Nanobody substitutions against a Methanobrevibacter PsbP-domain protein

The starting nanobody covered a helix face, an exposed strand phenylalanine and a loop bearing an aspartate on its target, the PsbP C-terminal domain-containing protein from Methanobrevibacter. All structures and outcomes here were computed, and none came from an assay.

Target: MKTFNTGKITFEYPIEWDVEKADILSNPDCIATLSKGQDNLINAVMFPTATNLDDYKIFMEDAITDDGGVIIASDFIQIAGKDAIKLHANMDTPEINFDIHTYVFIEKGDIYIFELRTLDISGESEREFKNIVSTFEILK

Starting nanobody: EVQLVESGGGLVQPGRSLTLSCAASGFSIKYVRMGWYRQAPGKQRELVAAILDESTYYADSVKGRFTISRDNAKNSIYLQMNSLRPEDTALYYCAAMNPFLSKRYWGQGTQVTVSS

In silico complex, binder last:
């Protein structure tokens, strides 16, 4: 396990995942991108918000379905010692089929979103993603 | 093809107002976090205002003076800038910040210069 730390957030991740600090010019809200091979991409995103988890869950579900996705599961859970949304959706386009797994946290006026996109149907990448998100800590 | 096109910048005197516009094409802004950033010479690009659905954010330096809004029918966002100050002088960029996708999109920028 390796530690990613920005001074504002930390999380731990397996050595098989490659980690990059996000470039503000290409993704202003993204704080990290993690990849494992060509089939798995995790983005960690943060931005200030006035919304709450209840409203954001509905908004996110609507955004997914309006974009042609199918929601498989959408729940309020506890993970990393925090209240979170957990969403699982599938995108099936003529070009590609992939799963989206998302965890959303709102703390002190900031929203934190961890999103895995994966072609892995075995469940291994989703399990690793859950383990990464479970180590998430907000500093200060 | 995704494009963001800013307009409405210019040279204005302190205390005056401007409205910036950003027209988006190639995607719907309805579920996308949209924002205005600015960059003064020699400074880092900073977030000025953002909007996602009905939720707005403003940097402390512009609260009460700037208002972000959007029109989903015109696929556009706006920045109403009142009581402009010399320190508001910057290149203003429209940005699409989609939290569900890894891509972000930037416009080319529109210059705002506040000077006597």
């Amino acid at each position: 396990m390796k530690t990613f730390n920005t001074g504002k957030i930390t999380f731990e991740y397996p050595i098989e995942w490659d980690v990059e600090k996000a470039d503000i010019l290409s993704n202003p809200d993204c704080i990290a991108t993690l990849s494992k091979g060509q089939d798995n991409l995790i983005n960690a995103v943060m931005f200030p918000t006035a919304t709450n988890l209840d409203d954001y869950k509905i908004f996110m579900e609507d955004a997914i379905t309006d974009d042609g996705g199918v929601i498989i599961a959408s729940d309020f859970i506890q993970i990393a010692g925090k209240d979170a949304i957990k969403l699982h959706a599938n995108m099936d386009t003529p070009e590609i089929n992939f799963d989206i797994h998302t965890y959303v946290f709102i703390e002190k006026g900031d929203i934190y979103i961890f999103e895995l996109r994966t072609l892995d149907i075995s469940g291994e990448s989703e399990r690793e993603f859950k383990n990464i998100v479970s180590t998430f800590e907000i500093l200060k | 093809e995704v494009q963001l096109v800013e307009s409405g910048g210019g040279l204005v005197q302190p205390g005056r107002s401007l409205t910036l516009s950003c027209a988006a094409s190639g995607f719907s802004i309805k579920y996308v976090r949209m924002g205005w950033y600015r960059q003064a010479p020699g400074k880092q690009r900073e977030l000025v205002a953002a909007i996602l659905d009905e939720s707005t954010y403003y940097a402390d330096s512009v609260k009460g003076r700037f208002t972000i809004s959007r029109d989903n029918a015109k696929n556009s966002i706006y920045l109403q800038m009142n009581s402009l100050r010399p320190e508001d002088t910057a290149l203003y960029y429209c940005a699409a910040m989609n939290p569900f996708l890894s891509k972000r999109y930037w416009g080319q920028g529109t210059q705002v210069t506040v000077s006597s």

Numbering ran sequentially along each chain, not by an antibody scheme. Binder CDR1 reached the target helix through Y31 and target D29 through R33. CDR2 lay over target F47 and F59, while CDR3 stretched from the helix to the target's S26–D29 loop.

1. As I read the prediction, M97→G with F100→V was a loss for binding. In CDR3, M97 had rested against target D29, and F100 against target M60 and A63. Both substitutions removed bulk, but no reliable pose emerged to show which mattered.

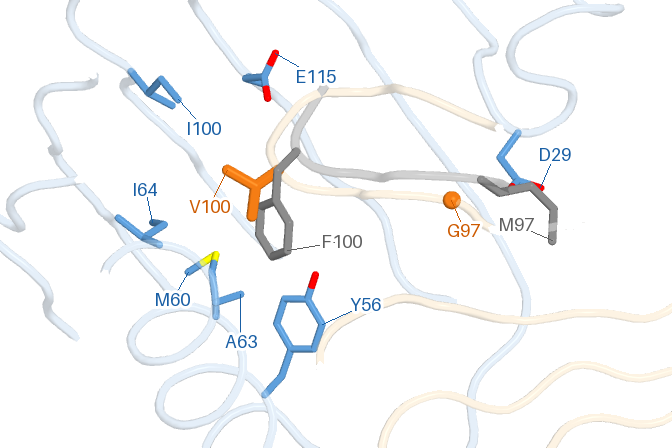
M97→G and F100→V near target D29, M60 and A63, with old side chains gray, new ones orange and target residues blue. These views use one predicted model apiece and draw its polar contacts as dashes; the text follows the consensus of the predictions, so the two can differ.

2. Model output for L52→R with F100→N: greatly impaired binding. Binder L52, in CDR2, had touched target F47 and F59. The candidate could not be placed with confidence, perhaps because two polar side chains now faced nonpolar surface.

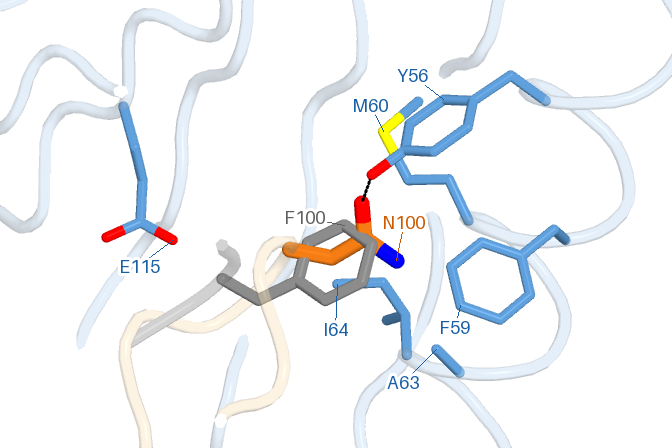
F100→N beside target F59, M60 and A63.

3. I checked R104→S in silico; it looked like a large upgrade and was carried forward. The CDR3 arginine had lain along target S26–P28 and formed a salt bridge with D29. Serine gave up the bridge, kept the backbone pairing with target S26 and added a hydrogen bond to that backbone. A small polar residue may have fitted this loop better, especially as binder R33 already paired with D29.

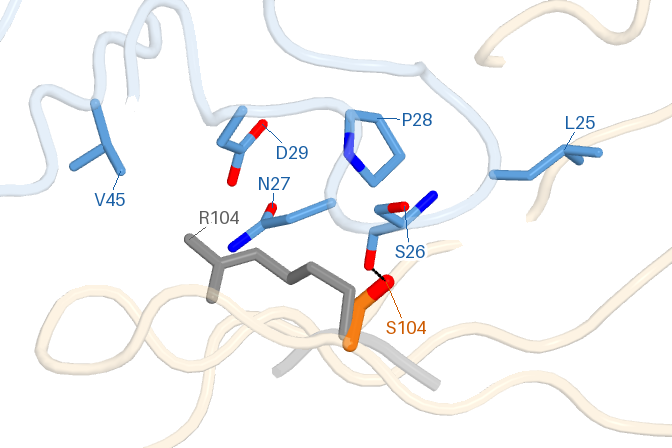
R104→S beside target S26, N27 and D29.

4. Flag on S55→L with S104→N: a large predicted affinity loss. Binder S55, in CDR2, had hydrogen-bonded to the backbone of target A50, and S104 to that of S26. Without a dependable pose, neither substitution could be singled out.

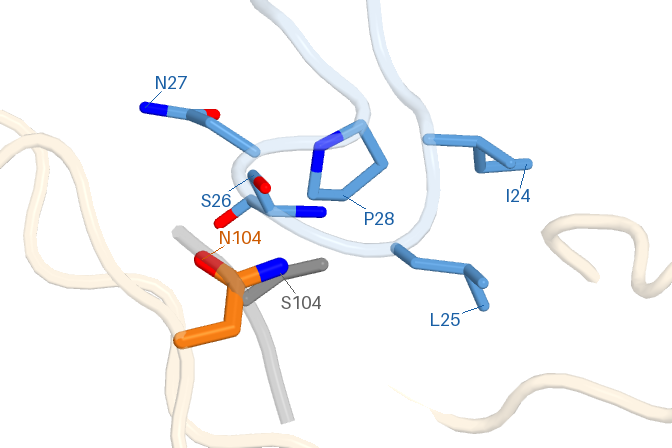
S104→N beside target L25, S26 and N27.

5. What M97→L with S102→L did to predicted binding, relative to the best design so far, was reduce it sharply. Binder L97 kept target D29 but lost P28. In CDR3, L102 traded a backbone hydrogen bond to target N27 for contact with N43, V45 and E115. Binder S55 also lost its hydrogen bond.

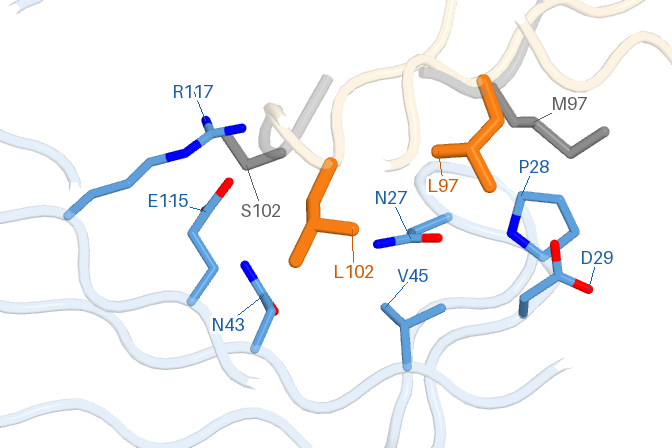
M97→L and S102→L near target D29, N43 and V45, with the old binder laid onto the new pose.

6. With S102→L alone, recognition of the target was expected to deteriorate. Leucine retained the backbone bond to target N27 and reached strand residues N43, V45, I113 and E115. However, binder S104 lost both bonds to target S26, which may have outweighed the new packing. The loss was milder than in candidate 5, suggesting that L97 had added a cost there.

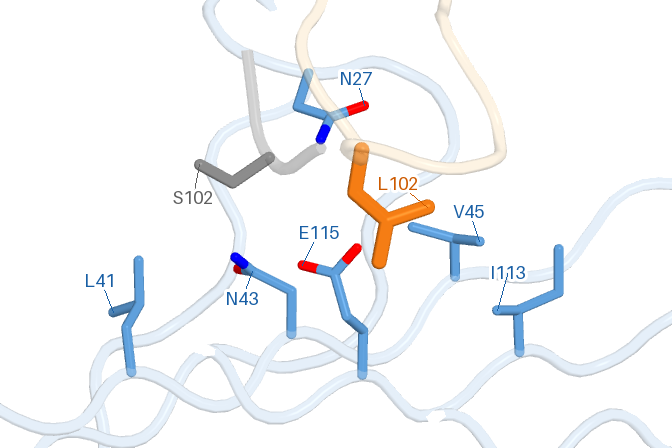
S102→L among target N43, V45, I113 and E115.

7. To my eye, D53→V with S104→Y was a computed loss for binding. In CDR2, valine touched target F59 as aspartate had. Tyrosine hydrogen-bonded to target D29 but gave up the serine's bonds to S26, and binder Y31 left target F59. Extra packing elsewhere apparently did not compensate.

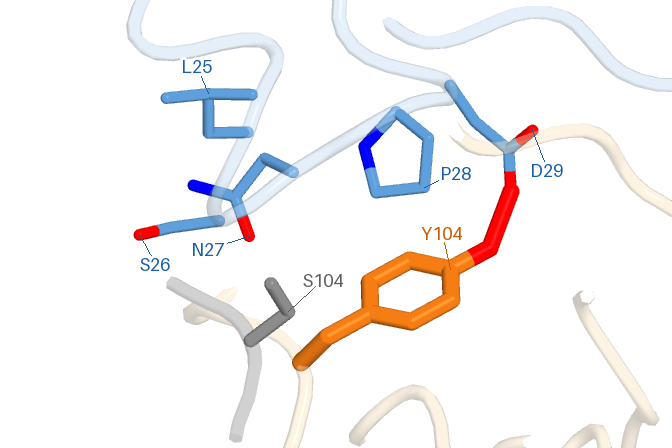
S104→Y beside target N27, P28 and D29.

8. Model output for R33→K: greatly impaired binding. Lysine preserved both the salt bridge to target D29 and the contact with F47. Binder S104 lost its backbone pairing with target S26, but the contacts did not readily explain so large a drop.

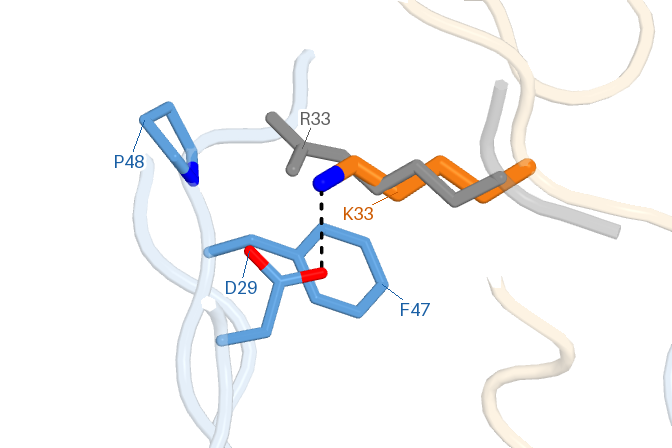
R33→K beside target D29 and F47.

9. I checked R33→K with M97→Y in silico; it looked like a large downgrade. Lysine again bridged to target D29, while position 97 moved from target P28 and D29 to V45. Binder S102 gained a hydrogen bond to target E115, but the S55 bond and the S104 backbone pairing disappeared.

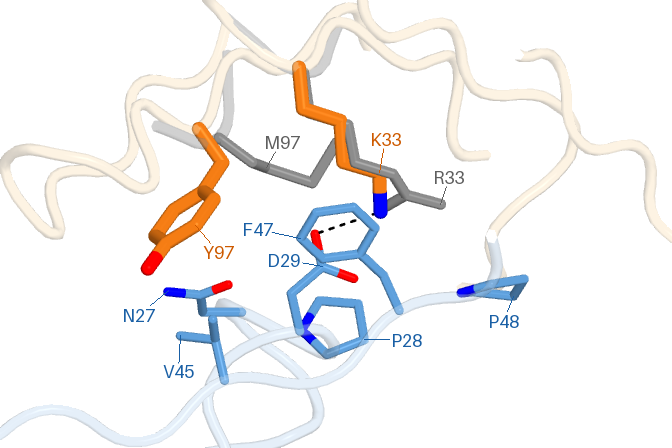
R33→K and M97→Y near target D29, V45 and F47.

10. Flag on R33→Y with S102→D: a predicted affinity loss. Tyrosine stayed on target F47 and exchanged the D29 salt bridge for a hydrogen bond to the P48 backbone. Aspartate left target N27 to pair with R117. Binder S104 lost both bonds to target S26, so a looser hold on the loop was a plausible cause.

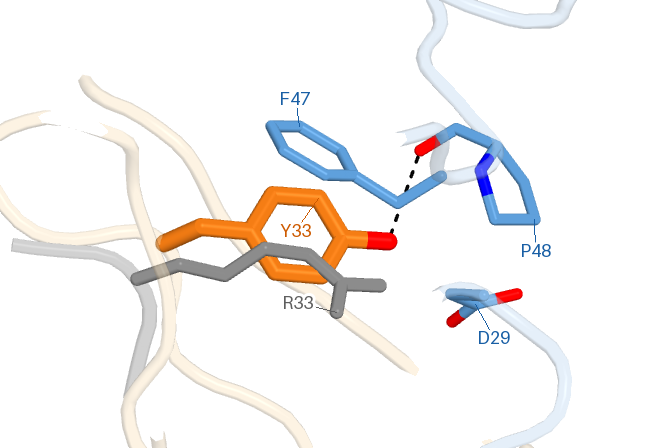
R33→Y beside target D29, F47 and P48.

11. What R33→L with M97→N did to modelled binding was reduce it greatly. Both original residues had contacted target D29, and leucine could not pair with its charge. No trustworthy pose was available to test that explanation.

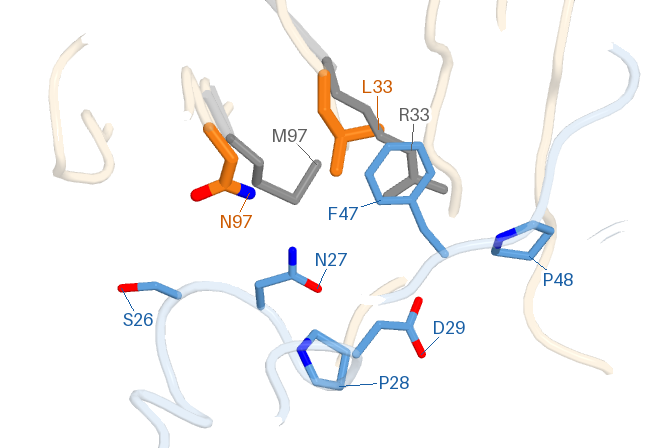
R33→L and M97→N near target P28, D29 and F47.

12. With S55→T, recognition was expected to continue about unaltered. Threonine replaced the hydrogen bond to target A50 with packing against T49 and A50, apparently an even trade. Serine stayed.

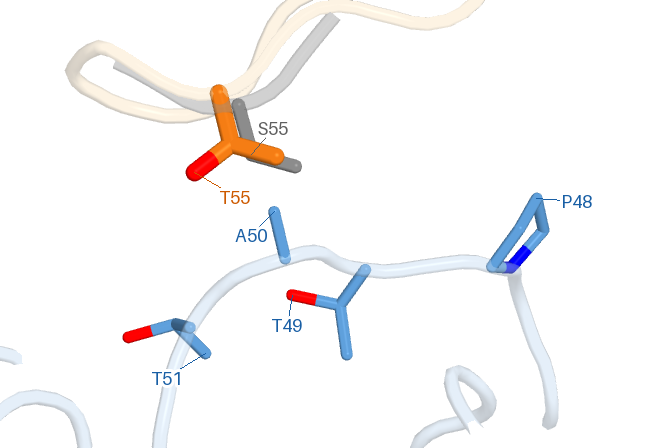
S55→T beside target T49 and A50.

13. As I saw it, R33→K with L101→F was a predicted loss. Lysine kept the arginine's partners. In CDR3, F101 lost a backbone bond to target N27 and only grazed E115. The drop was smaller than with R33→K alone, for reasons the contacts left unclear.

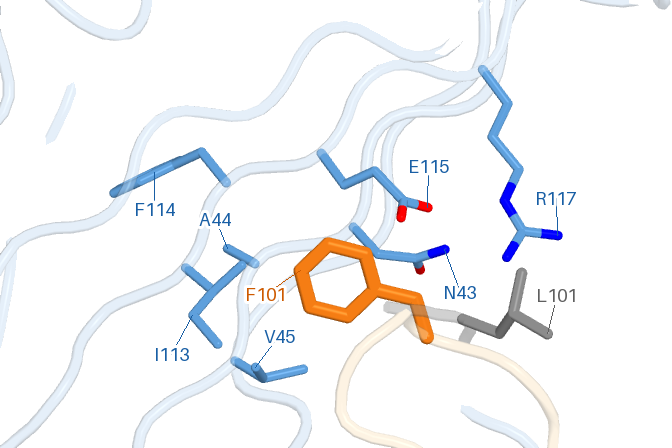
L101→F near target V45, E115 and R117.

14. Model output for F100→V with S102→L: improved binding, and both were carried forward. The pose shifted. Binder V100 kept target A63 and exchanged M60 for I64 and M91, L102 left target N27 for N43, V45, I113 and E115, and binder L101 reached target F98. Since S102→L alone had hurt, the smaller valine may have let CDR3 settle where leucine's packing paid off.

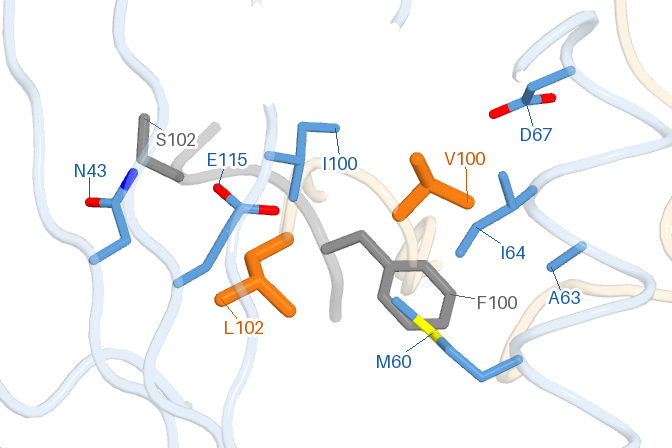
F100→V and S102→L near target N43, A63, I64 and E115.

15. I checked R33→F in silico; it looked like a wash against the new best design and was not kept. Phenylalanine stayed on target F47 without the D29 salt bridge, suggesting that the bridge was dispensable in this setting.

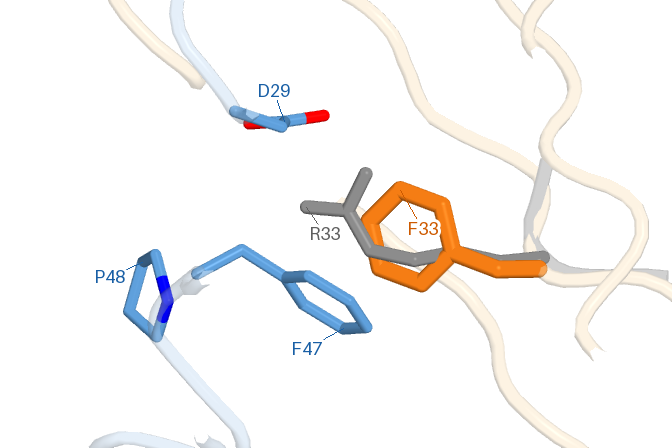
R33→F beside target D29 and F47.

16. Flag on S55→A: a predicted no-op for affinity. By now serine simply rested against target A50 and T51, and alanine did likewise, so the hydroxyl seemed to add little. Serine was retained.

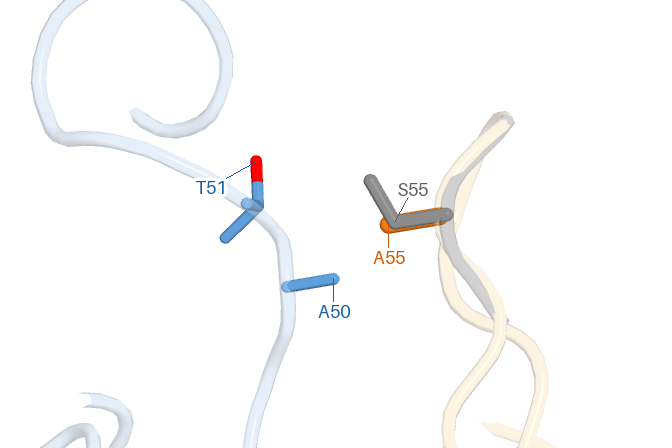
S55→A beside target A50 and T51.

17. What R33→K with P99→I did to predicted binding was improve it, and both were kept. In CDR3, proline had touched target F59 and M60, whereas isoleucine met Y56, F59 and A63. Lysine held target F47 and the D29 bridge, while binder M97 gained target D29 and V45. Better hydrophobic fit on the helix was plausible, but neither substitution was tried alone on this design.

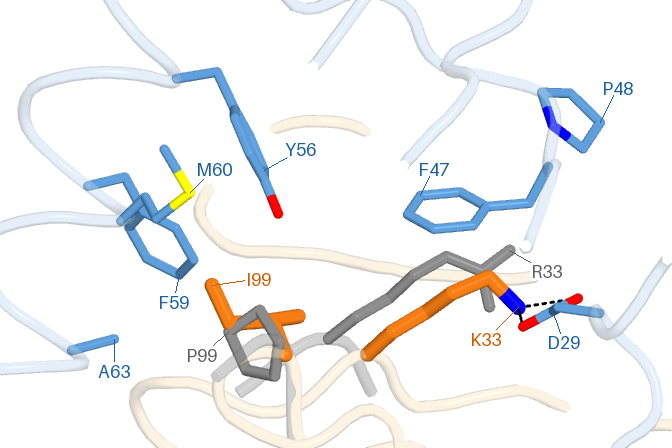
P99→I and R33→K near target D29, F47, Y56 and F59.

18. With Y57→R and I99→F, recognition was expected to deteriorate sharply. In CDR2, position 57 left target P48 for a salt bridge with D29. Binder F99 abandoned the helix for target D29, V45 and F47. The pose shifted and binder Y31 lost target D62, A63 and D66, which probably cost more than the new contacts returned.

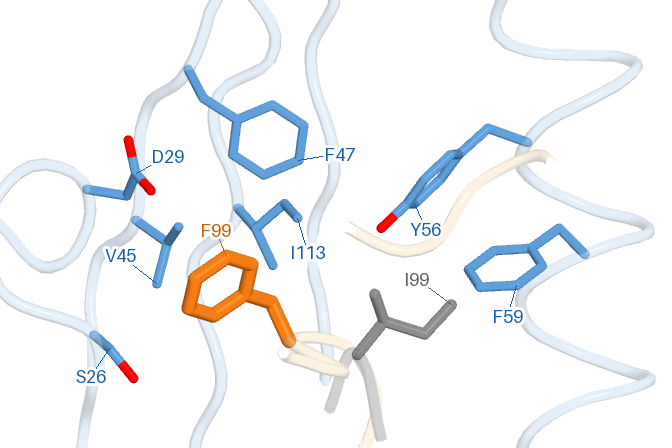
I99→F among target D29, V45, F47 and F59.

The best design overall was candidate 17, carrying R33→K, P99→I, F100→V, S102→L and R104→S. Its interface was modelled confidently, and its predicted binding was far better than the starting nanobody's.

Final nanobody: EVQLVESGGGLVQPGRSLTLSCAASGFSIKYVKMGWYRQAPGKQRELVAAILDESTYYADSVKGRFTISRDNAKNSIYLQMNSLRPEDTALYYCAAMNIVLLKSYWGQGTQVTVSS

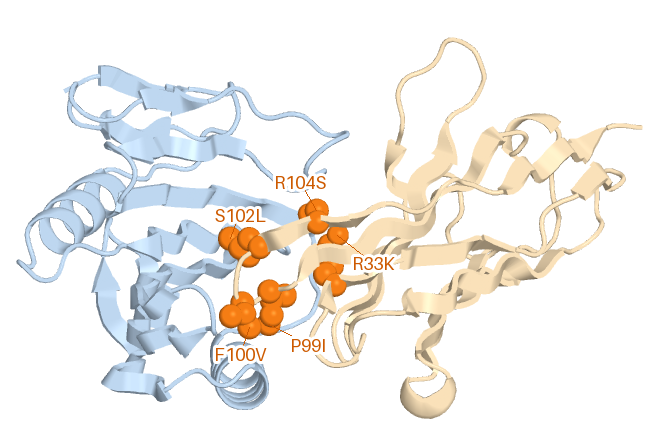
The final complex, with the target pale blue, the binder pale orange and side chains that differ from the start as orange spheres.

The predictions favored an aliphatic CDR3 spread across the target's helix and strands. Binder I99 and V100 covered target Y56, F59, A63 and I64, binder L102 covered target V45 and I113, and flexible M97 spanned target D29 to F47. These preferences depended on their neighbors: L102 featured in a gain only alongside V100, and K33 only alongside I99 in the remodelled CDR3.

At the target's S26–N27 loop, the predictions favored a small polar serine at binder 104, the clearest single gain. Position 33 suited a side chain that covered target F47, either cationic or, in the later pose, phenylalanine. Binder Y31, L52 and Y57 supplied the surrounding packing, and position 55 tolerated small residues.

The candidates to avoid, by these predictions, replaced M97, enlarged S104, made positions 52 and 100 polar, or pulled Y31 and position 99 off their helix contacts, although those warnings came from paired substitutions. Neither candidate that added a new salt bridge improved predicted binding.